The target is a phosphopantetheine-binding protein from Streptomyces, possibly just one domain of it: MTPVAAHLAQARDLLRGCLRPPSMSDLISDTDLLAYAGVDSLATIQLIARCEAVLDRPLTPHEAGGLDSITAVAELLATSPAAGTGTSTEGTSERGRA

The starting binder is a nanobody: QVQLQESGGGLVQAGGSLRLSCAASGNISSFLYTGWYRQAPGKEREFVASILKDGTIFYADSVKGRFTISRDNAKNTVYLQMNSLKPEDTAVYYCAVFVRRGSGGRDFERYWGQGTQVTVSS

Predicted structure:
Amino acid sequence: MTPVAAHLAQARDLLRGCLRPPSMSDLISDTDLLAYAGVDSLATIQLIARCEAVLDRPLTPHEAGGLDSITAVAELLATSPAAGTGTSTEGTSERGRA
Amino acid sequence: QVQLQESGGGLVQAGGSLRLSCAASGNISSFLYTGWYRQAPGKEREFVASILKDGTIFYADSVKGRFTISRDNAKNTVYLQMNSLKPEDTAVYYCAVFVRRGSGGRDFERYWGQGTQVTVSS
Repeated sequence: MTPVAAHLAQARDLLRGCLRPPSMSDLISDTDLLAYAGVDSLATIQLIARCEAVLDRPLTPHEAGGLDSITAVAELLATSPAAGTGTSTEGTSERGRA
Repeated sequence: QVQLQESGGGLVQAGGSLRLSCAASGNISSFLYTGWYRQAPGKEREFVASILKDGTIFYADSVKGRFTISRDNAKNTVYLQMNSLKPEDTAVYYCAVFVRRGSGGRDFERYWGQGTQVTVSS
């Protein structure tokens, strides 16, 4: 499984939180252009906010403007994972990175 | 155009509290999102908290339970109540807003405030 493919479910879940009804995300393929699938500017801002909360940082203008598909969201998540949580060391606090 | 001014920063001992304000000028009714971010020396700017137009709120894991974001729409102001402050919270705190742009449907522009310094001493 590619790193992007490992994040597709997470990306779809983030999009689901932006839609009314949330199940609308099930009608959108991973590569569909979100603008043509009915994802408007408000839903796009919500998606950016959810991505920023997951990544714990602001998106750059290029990143924010590039969230055109579920695959694009997964690519963003794959390049900035939460993998630095200290899974390699036992018994240590893993709150945020410093 | 949008202008933002943060206030309420200062020096405080660990365990203390501060309340930051982000006052906007211009037409704030077009804001879809207001967020707080912070940047410590030598580090990248990081997300702290956000409140969307529909009232949805997000927090960074490092501040959950200690910080509370709120909004007063009549005053065009967003607040960040910071409790149980730690030295690790020392940073310049910025507010930012997203404004909808008329071209392209998904286009937006983010405006940043000038920042307010928060220093938490041990």

The site centers on a target helix bearing Ile45, Ile48, Ala49 and Glu52, and extends to the loop at Asp56 to Pro58. All three binder CDRs and part of the framework meet it. Numbering is sequential along each chain, without an antibody scheme.

Every structure and binding outcome here is computed, and nothing has been measured. Each trial mutates the baseline, the best binder so far, which is replaced only when a variant outperforms it.

Trial 1. Leu52 in CDR2 rests against the target's Gln46 and Ala49. What does L52H do?

Result: It underperforms badly in silico, and no reliable binding mode emerges. Polar histidine probably suits the surface around Ala49 less well than leucine.

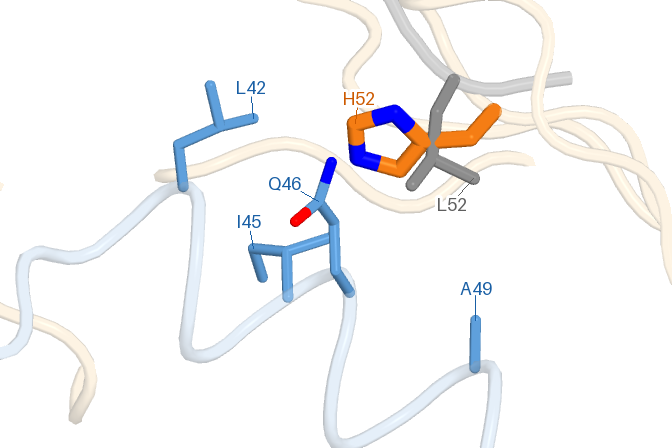
L52H near target Gln46 and Ala49, with old side chains gray, new ones orange and target residues blue in all close-ups. Only one of the repeated predictions is pictured each time, with dashes for its possible hydrogen bonds; the description keeps to bonds found in a majority of the models.

Trial 2. Binder Asp54 hydrogen-bonds to target Gln46, Arg100 grazes target Ser41, and Arg106 touches target Ala35 and forms a salt bridge with Asp68. How does D54Y/R100N/R106Y fare?

Result: The variant underperforms in silico and cannot be placed with confidence. Lost polar contacts may matter, but no single mutation can be blamed.

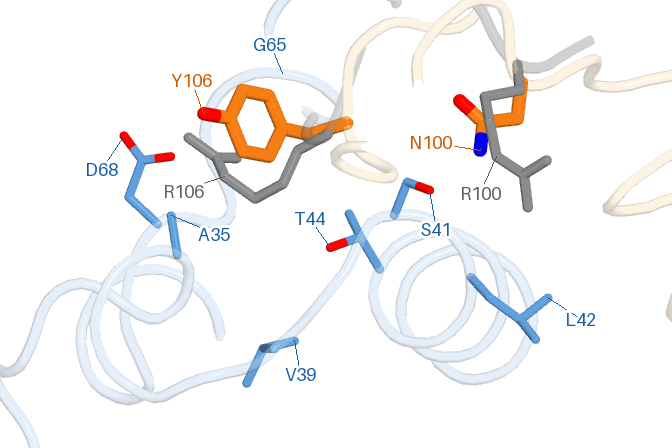
R106Y and R100N overlaid on the baseline pose, near target Ala35, Ser41 and Asp68.

Trial 3. Binder Leu32, Tyr33 and Phe108 surround target Ile45, and Tyr33 also hydrogen-bonds to target Glu52. What follows from L32F/Y33R/F108Y?

Result: It heavily underperforms in silico, with an uncertain pose. Added bulk, charge and polarity may together disrupt this hydrophobic patch.

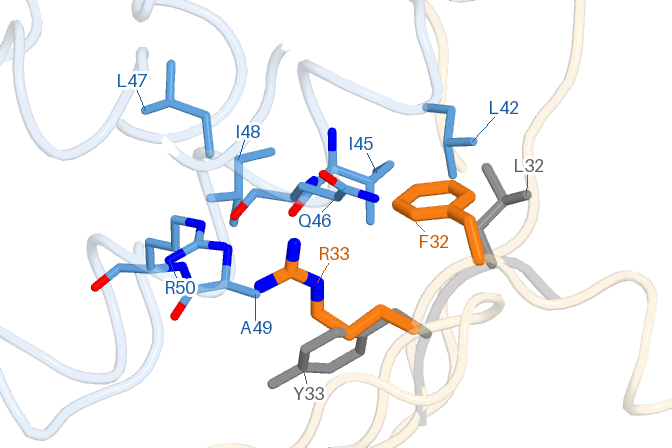
Y33R and L32F overlaid on the baseline pose, near target Ile45, Ile48 and Ala49.

Trial 4. Binder Tyr33 and Asp54 hydrogen-bond to target Glu52 and Gln46, respectively, and Gly105 bonds through its backbone to target Ser41. What about Y33H/D54N/G105N?

Result: In silico it underperforms by a wide margin. With no dependable pose, the cause remains open.

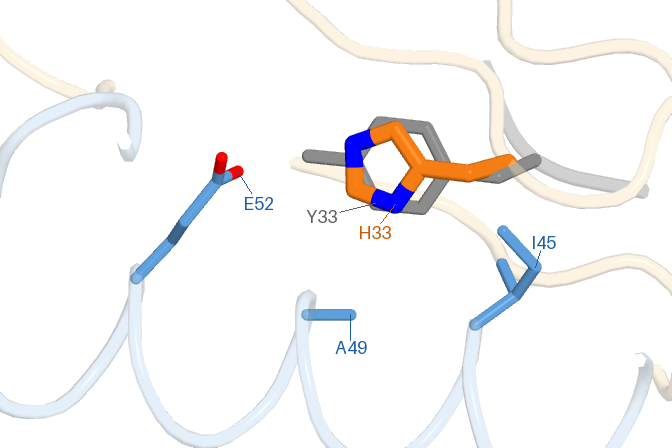
Y33H overlaid on the baseline pose, near target Ile45, Ala49 and Glu52.

Trial 5. Arg106 in CDR3 touches the target's Ala35 and pairs with its Asp68. What does R106N do alone?

Result: It greatly outperforms the baseline in silico and replaces it. Asn106 lies against target Gly65, and the pose shifts. Binder Tyr33 gains target Ile48, while Phe98 trades target Ile45 for Pro61 and Ala64. The shorter side chain may allow a fit worth more than the salt bridge.

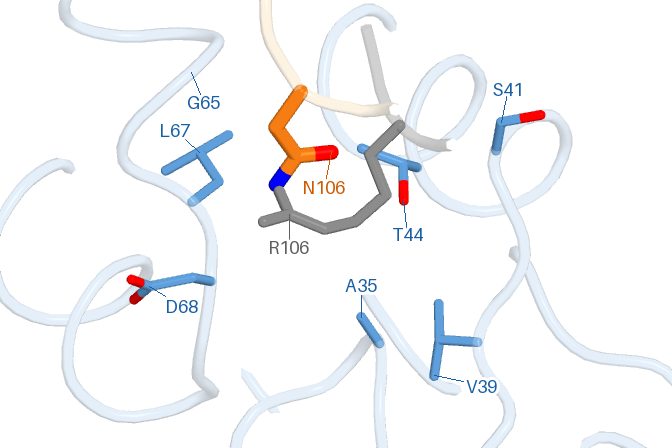
R106N near target Ala35, Gly65 and Asp68.

Trial 6. Arg110 in CDR3 forms a salt bridge with target Glu52. How does R110E compare?

Result: The charge reversal severely underperforms in silico, leaving no trustworthy pose. Repulsion between the glutamates is a likely contributor.

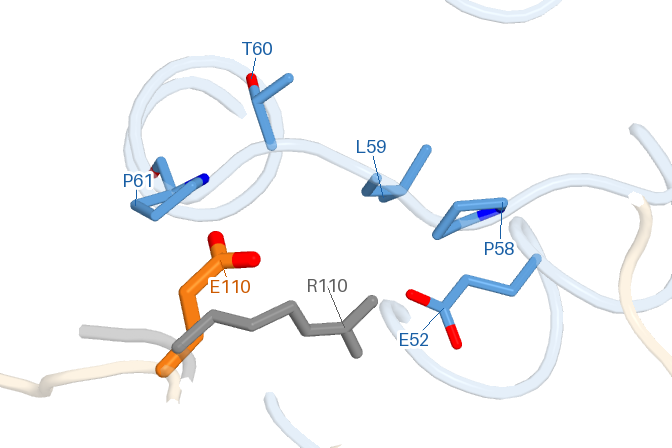
R110E overlaid on the baseline pose, near target Glu52 and Pro58.

Trial 7. What happens when R110Y puts a neutral aromatic in place of that same partner of target Glu52?

Result: This too underperforms sharply in silico, and its placement is uncertain. Avoiding repulsion seems insufficient, which suggests that the salt bridge itself matters.

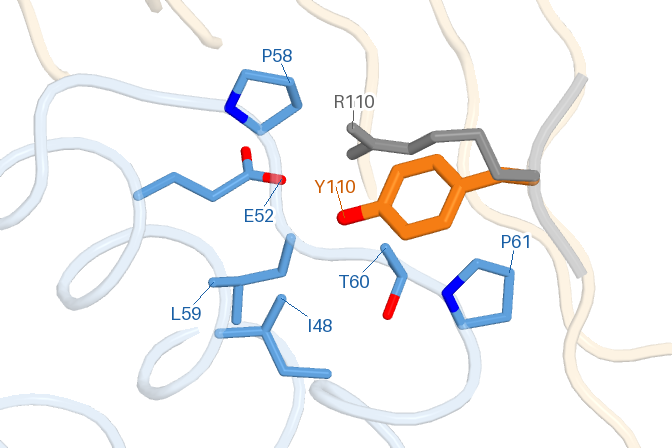
R110Y overlaid on the baseline pose, near target Ile48, Glu52 and Pro58.

Trial 8. Binder Phe58 touches target Ala49 and Arg50, Gly105 now has no stable partner, and Phe108 covers target Thr44, Ile45, Ile48, Ala64 and Gly65. What does F58Y/G105R/F108L do?

Result: It underperforms by far in silico. In a shifted pose, Tyr58 keeps its neighbors and Arg105 bonds to target Thr44 and Asp68, but Leu108 retains only target Ile45. The lost hydrophobic coverage may outweigh the new bonds.

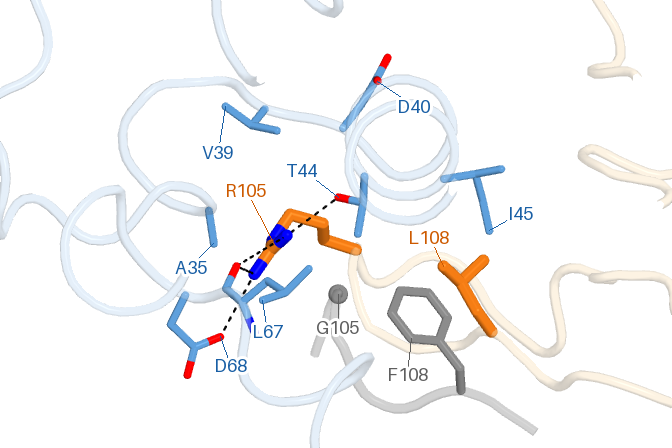
F108L and G105R near target Thr44, Ile45 and Asp68.

Trial 9. Binder Tyr33 contacts target Ile45, Ile48, Ala49 and Glu52, Gly105 is unengaged, and Arg110 pairs with target Glu52. How does Y33L/G105R/R110Y fare?

Result: The combination markedly underperforms in silico. Leu33 keeps target Ile45 and Ala49, Arg105 reaches only target Ala35, and Tyr110 hydrogen-bonds to target Glu52. Given trial 7, the missing salt bridge is the leading suspect.

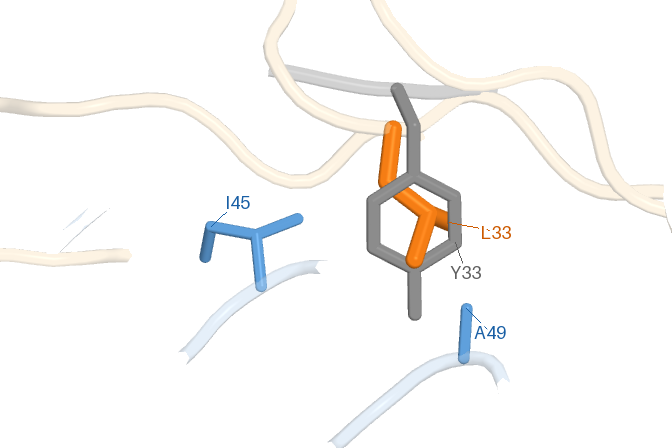
Y33L near target Ile45 and Ala49, with the old binder overlaid on the new pose.

Trial 10. Binder Tyr33 sits on the target helix, bonded to its Glu52, while Lys53 and Gly105 make no lasting contact. What does Y33L/K53S/G105R do?

Result: It outperforms in silico by a large margin and becomes the baseline. Leu33 covers target Ile45 and Ala49, and Ser53 stays clear. Arg105 lies along target Leu34, Ala35 and Asp40, hydrogen-bonds to target Thr44 and the Leu67 backbone, and pairs with target Asp68. This network plausibly helps, though no mutation is isolated and G105R also appeared in losing variants.

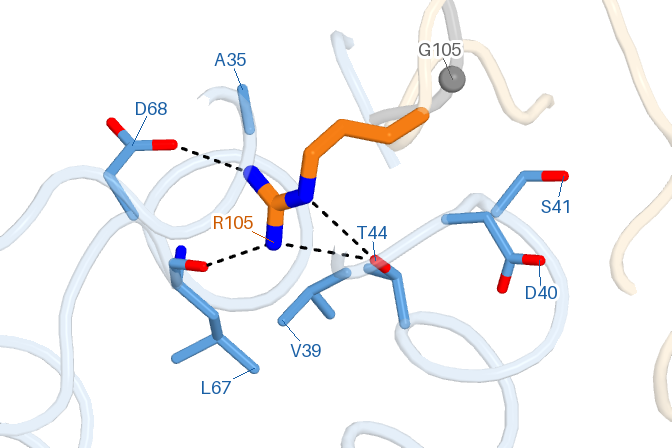
G105R near target Thr44, Leu67 and Asp68, with the old binder overlaid on the new pose.

Trial 11. Binder Ser50 brushes target Ala49, Arg105 holds the network around target Asp68, and Tyr111 touches target Ser93. What comes of S50Y/R105D/Y111N?

Result: In silico the variant drastically underperforms, with no credible pose. Asp105 could repel target Asp68, although the other mutations may contribute.

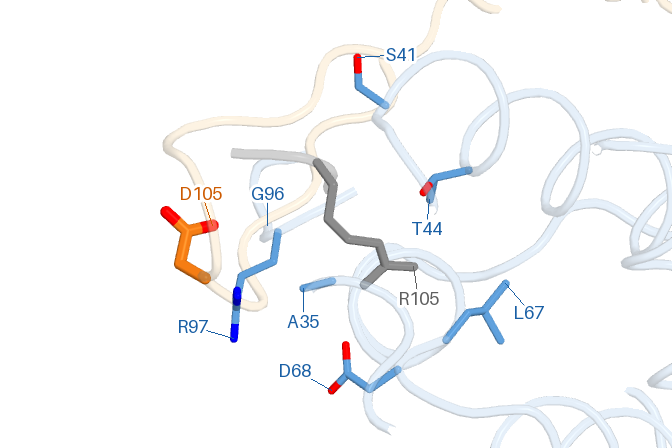
R105D overlaid on the baseline pose, near target Thr44, Leu67 and Asp68.

Trial 12. Binder Phe98 and Phe108 both cover target Ile45 and Ile48, and Asn106 hydrogen-bonds to the target's Gly65 backbone. How does F98I/N106G/F108L compare?

Result: It underperforms in silico. The pose moves, Ile98 keeps only target Ile45, Leu108 skims target Ile48, and Gly106 disengages. The smaller side chains probably leave the patch underfilled.

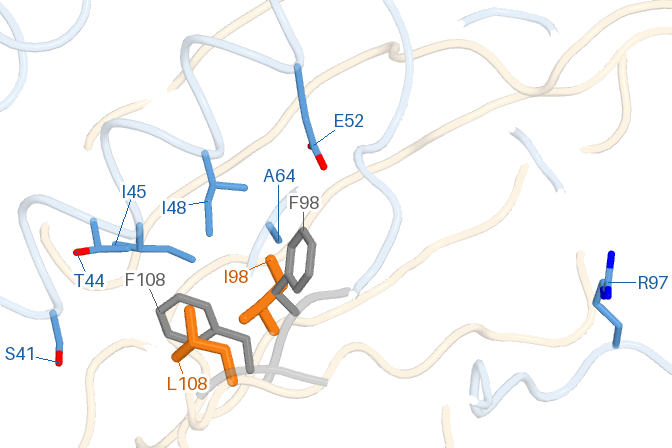
F108L and F98I near target Thr44, Ile45 and Ile48.

Trial 13. Thr56 in CDR2 hydrogen-bonds to target Gln46. What does T56R do?

Result: It strongly underperforms in silico. Arg56 finds a salt bridge with target Asp40, but binder Phe47 loses its backbone bond to target Asp56, and Leu52 leaves target Ala49. The new charge pair apparently costs contacts that matter more.

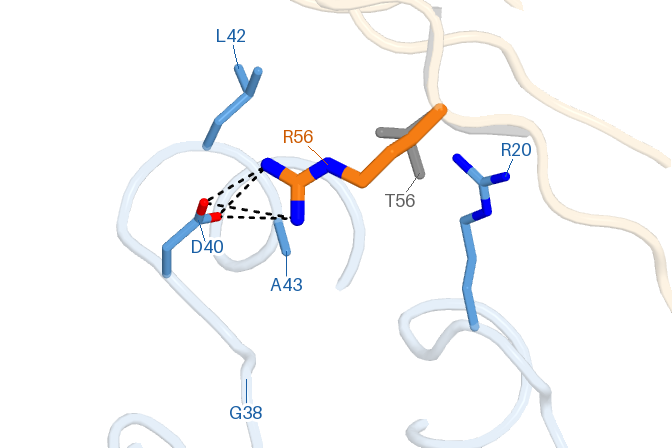
T56R near target Asp40 and Leu42, with the old binder overlaid on the new pose.

Trial 14. Binder Ser50 only just reaches target Ala49. How does S50Y fare alone?

Result: A wide gap opens in silico, with the variant underperforming. Tyr50 contacts target Ala49 and hydrogen-bonds to Glu52, but the pose shifts. Binder Leu33 loses target Ala49, and Phe47 again loses its backbone bond. The ring seems too large for this spot.

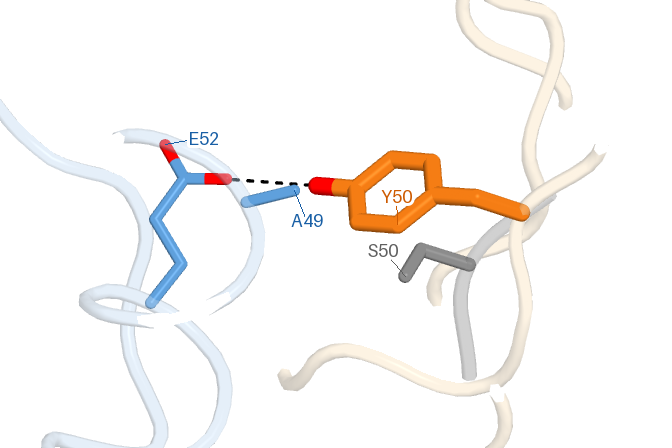
S50Y near target Ala49 and Glu52.

Trial 15. Binder Glu109 forms a salt bridge with Arg95 in the target's C-terminal tail. What follows from E109Y?

Result: The mutation underperforms in silico. Tyr109 merely grazes target Arg97, and binder Arg105 loses target Leu34 and Asp40. The charge pair may help position CDR3.

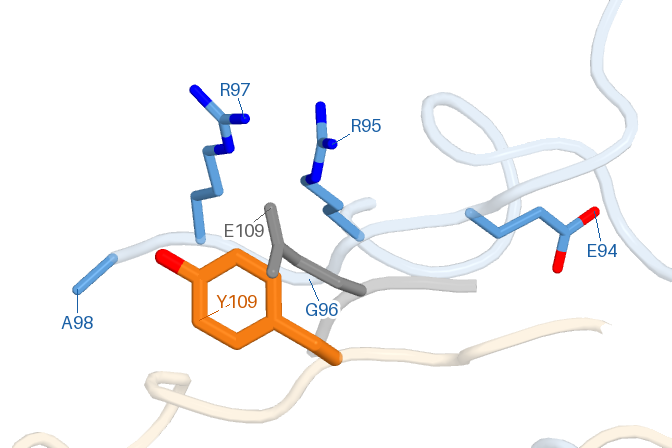
E109Y near target Arg95 and Arg97.

Trial 16. Binder Phe58 lies against target Ala49, Arg50 and Ala53. What does F58Y do alone?

Result: It roughly matches the baseline in silico and is not kept. In a shifted pose, Tyr58 gains a hydrogen bond to target Gln46 but loses target Ala53, changes that may cancel.

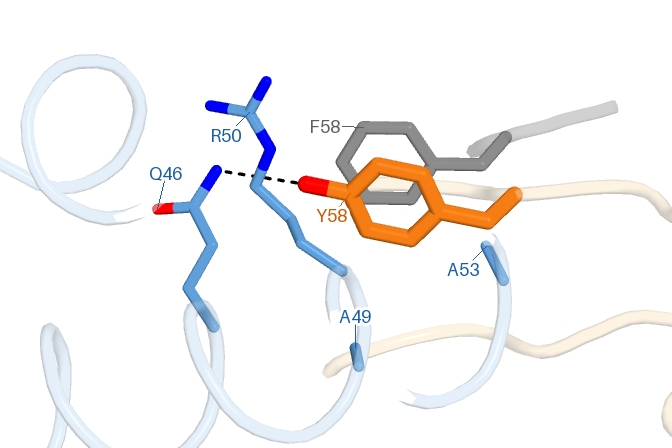
F58Y near target Gln46, Ala49, Arg50 and Ala53.

Trial 17. Binder Phe108 touches target Ser41, Thr44, Ile45, Ile48 and Ala98. How does F108W compare?

Result: Tryptophan underperforms phenylalanine in silico. It keeps both isoleucines and reaches target Ala64, Arg95 and Gly96, and new salt bridges form elsewhere. However, binder Arg105 loses its hydrogen bond to target Thr44, so the larger ring may disturb that network.

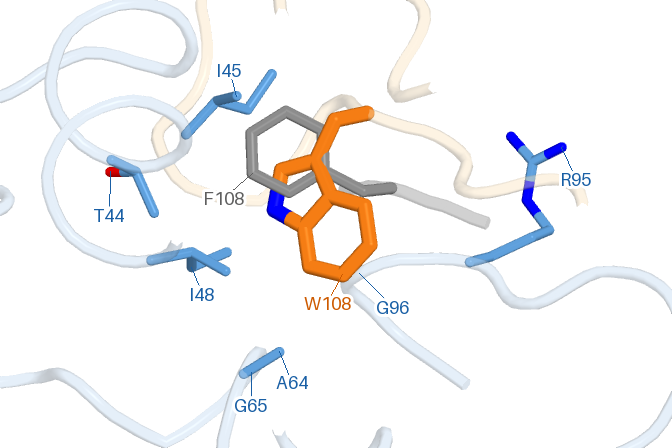
F108W near target Ile45, Ile48, Ala64 and Gly96.

Trial 18. Binder Leu33 covers target Ile45 and Ala49, Arg101 brushes the target's tail, and Asn106 bonds to target Gly65. What does L33Y/R101L/N106G do?

Result: It underperforms substantially in silico. The pose shifts, and Tyr33 regains target Ile48 and Glu52 but leaves Ile45 and Ala49. Leu101 makes no stable contact, and Gly106 loses the hydrogen bond. Any of these changes could contribute.

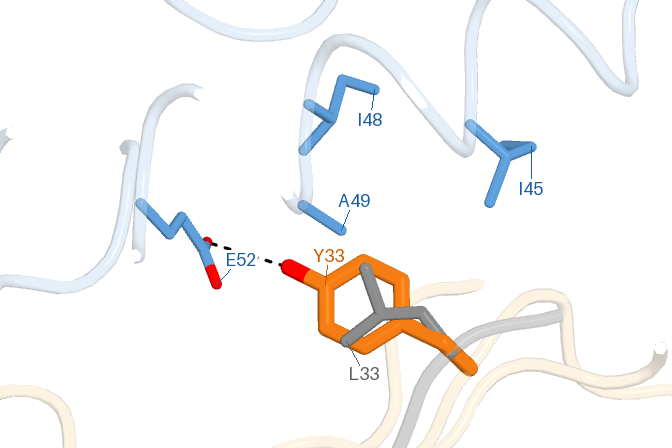
L33Y near target Ile45, Ile48, Ala49 and Glu52.

Trial 19. Binder Leu52 contacts target Gln46 and Ala49, Arg100 hydrogen-bonds to target Ser41, and Phe108 covers target Ile45 and Ile48. What about L52Y/R100G/F108M?

Result: The variant greatly underperforms in silico and has no reliable pose. Positions 52 and 108 were already sensitive to single mutations, but these effects cannot be separated.

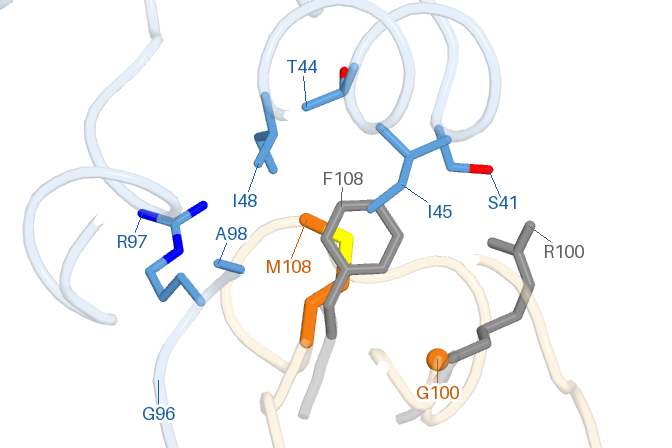
F108M and R100G overlaid on the baseline pose, near target Ser41, Ile45 and Ile48.

The best design comes from trial 10 and carries Y33L/K53S/G105R/R106N. It far outperforms the start in silico, with a confidently predicted interface: QVQLQESGGGLVQAGGSLRLSCAASGNISSFLLTGWYRQAPGKEREFVASILSDGTIFYADSVKGRFTISRDNAKNTVYLQMNSLKPEDTAVYYCAVFVRRGSGRNDFERYWGQGTQVTVSS

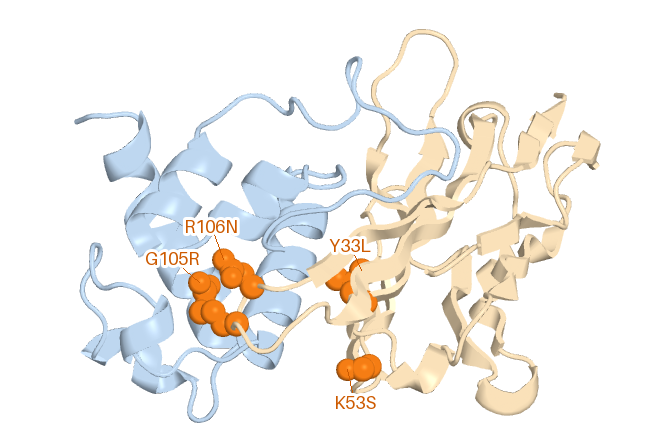
The final complex, with the target pale blue, the binder pale orange and side chains that differ from the start as orange spheres.

The predictions favor hydrophobic coverage of target Ile45, Ile48 and Ala49, supplied by binder leucines at 32, 33 and 52 and phenylalanines at 98 and 108. Binder position 58 accepts phenylalanine or tyrosine. In the framework, Tyr37 bonds to target Glu52 and Phe47 to the target's Asp56 backbone.

Around this core, the models favor binder Arg110 opposite target Glu52, Asn106 beside target Gly65, and Thr56 at target Gln46. Arg105 facing target Thr44 and Asp68 belongs to the best design, though its benefit was never isolated. Binder Glu109 is preferred over tyrosine, but its partner lies in a tail that may be flexible.

The predictions argue against removing the positive charge at binder position 110, adding bulk at 50 or 56, and placing histidine at 52 or tryptophan at 108. A new hydrogen bond or salt bridge is not expected to help if it displaces the contacts along the central helix.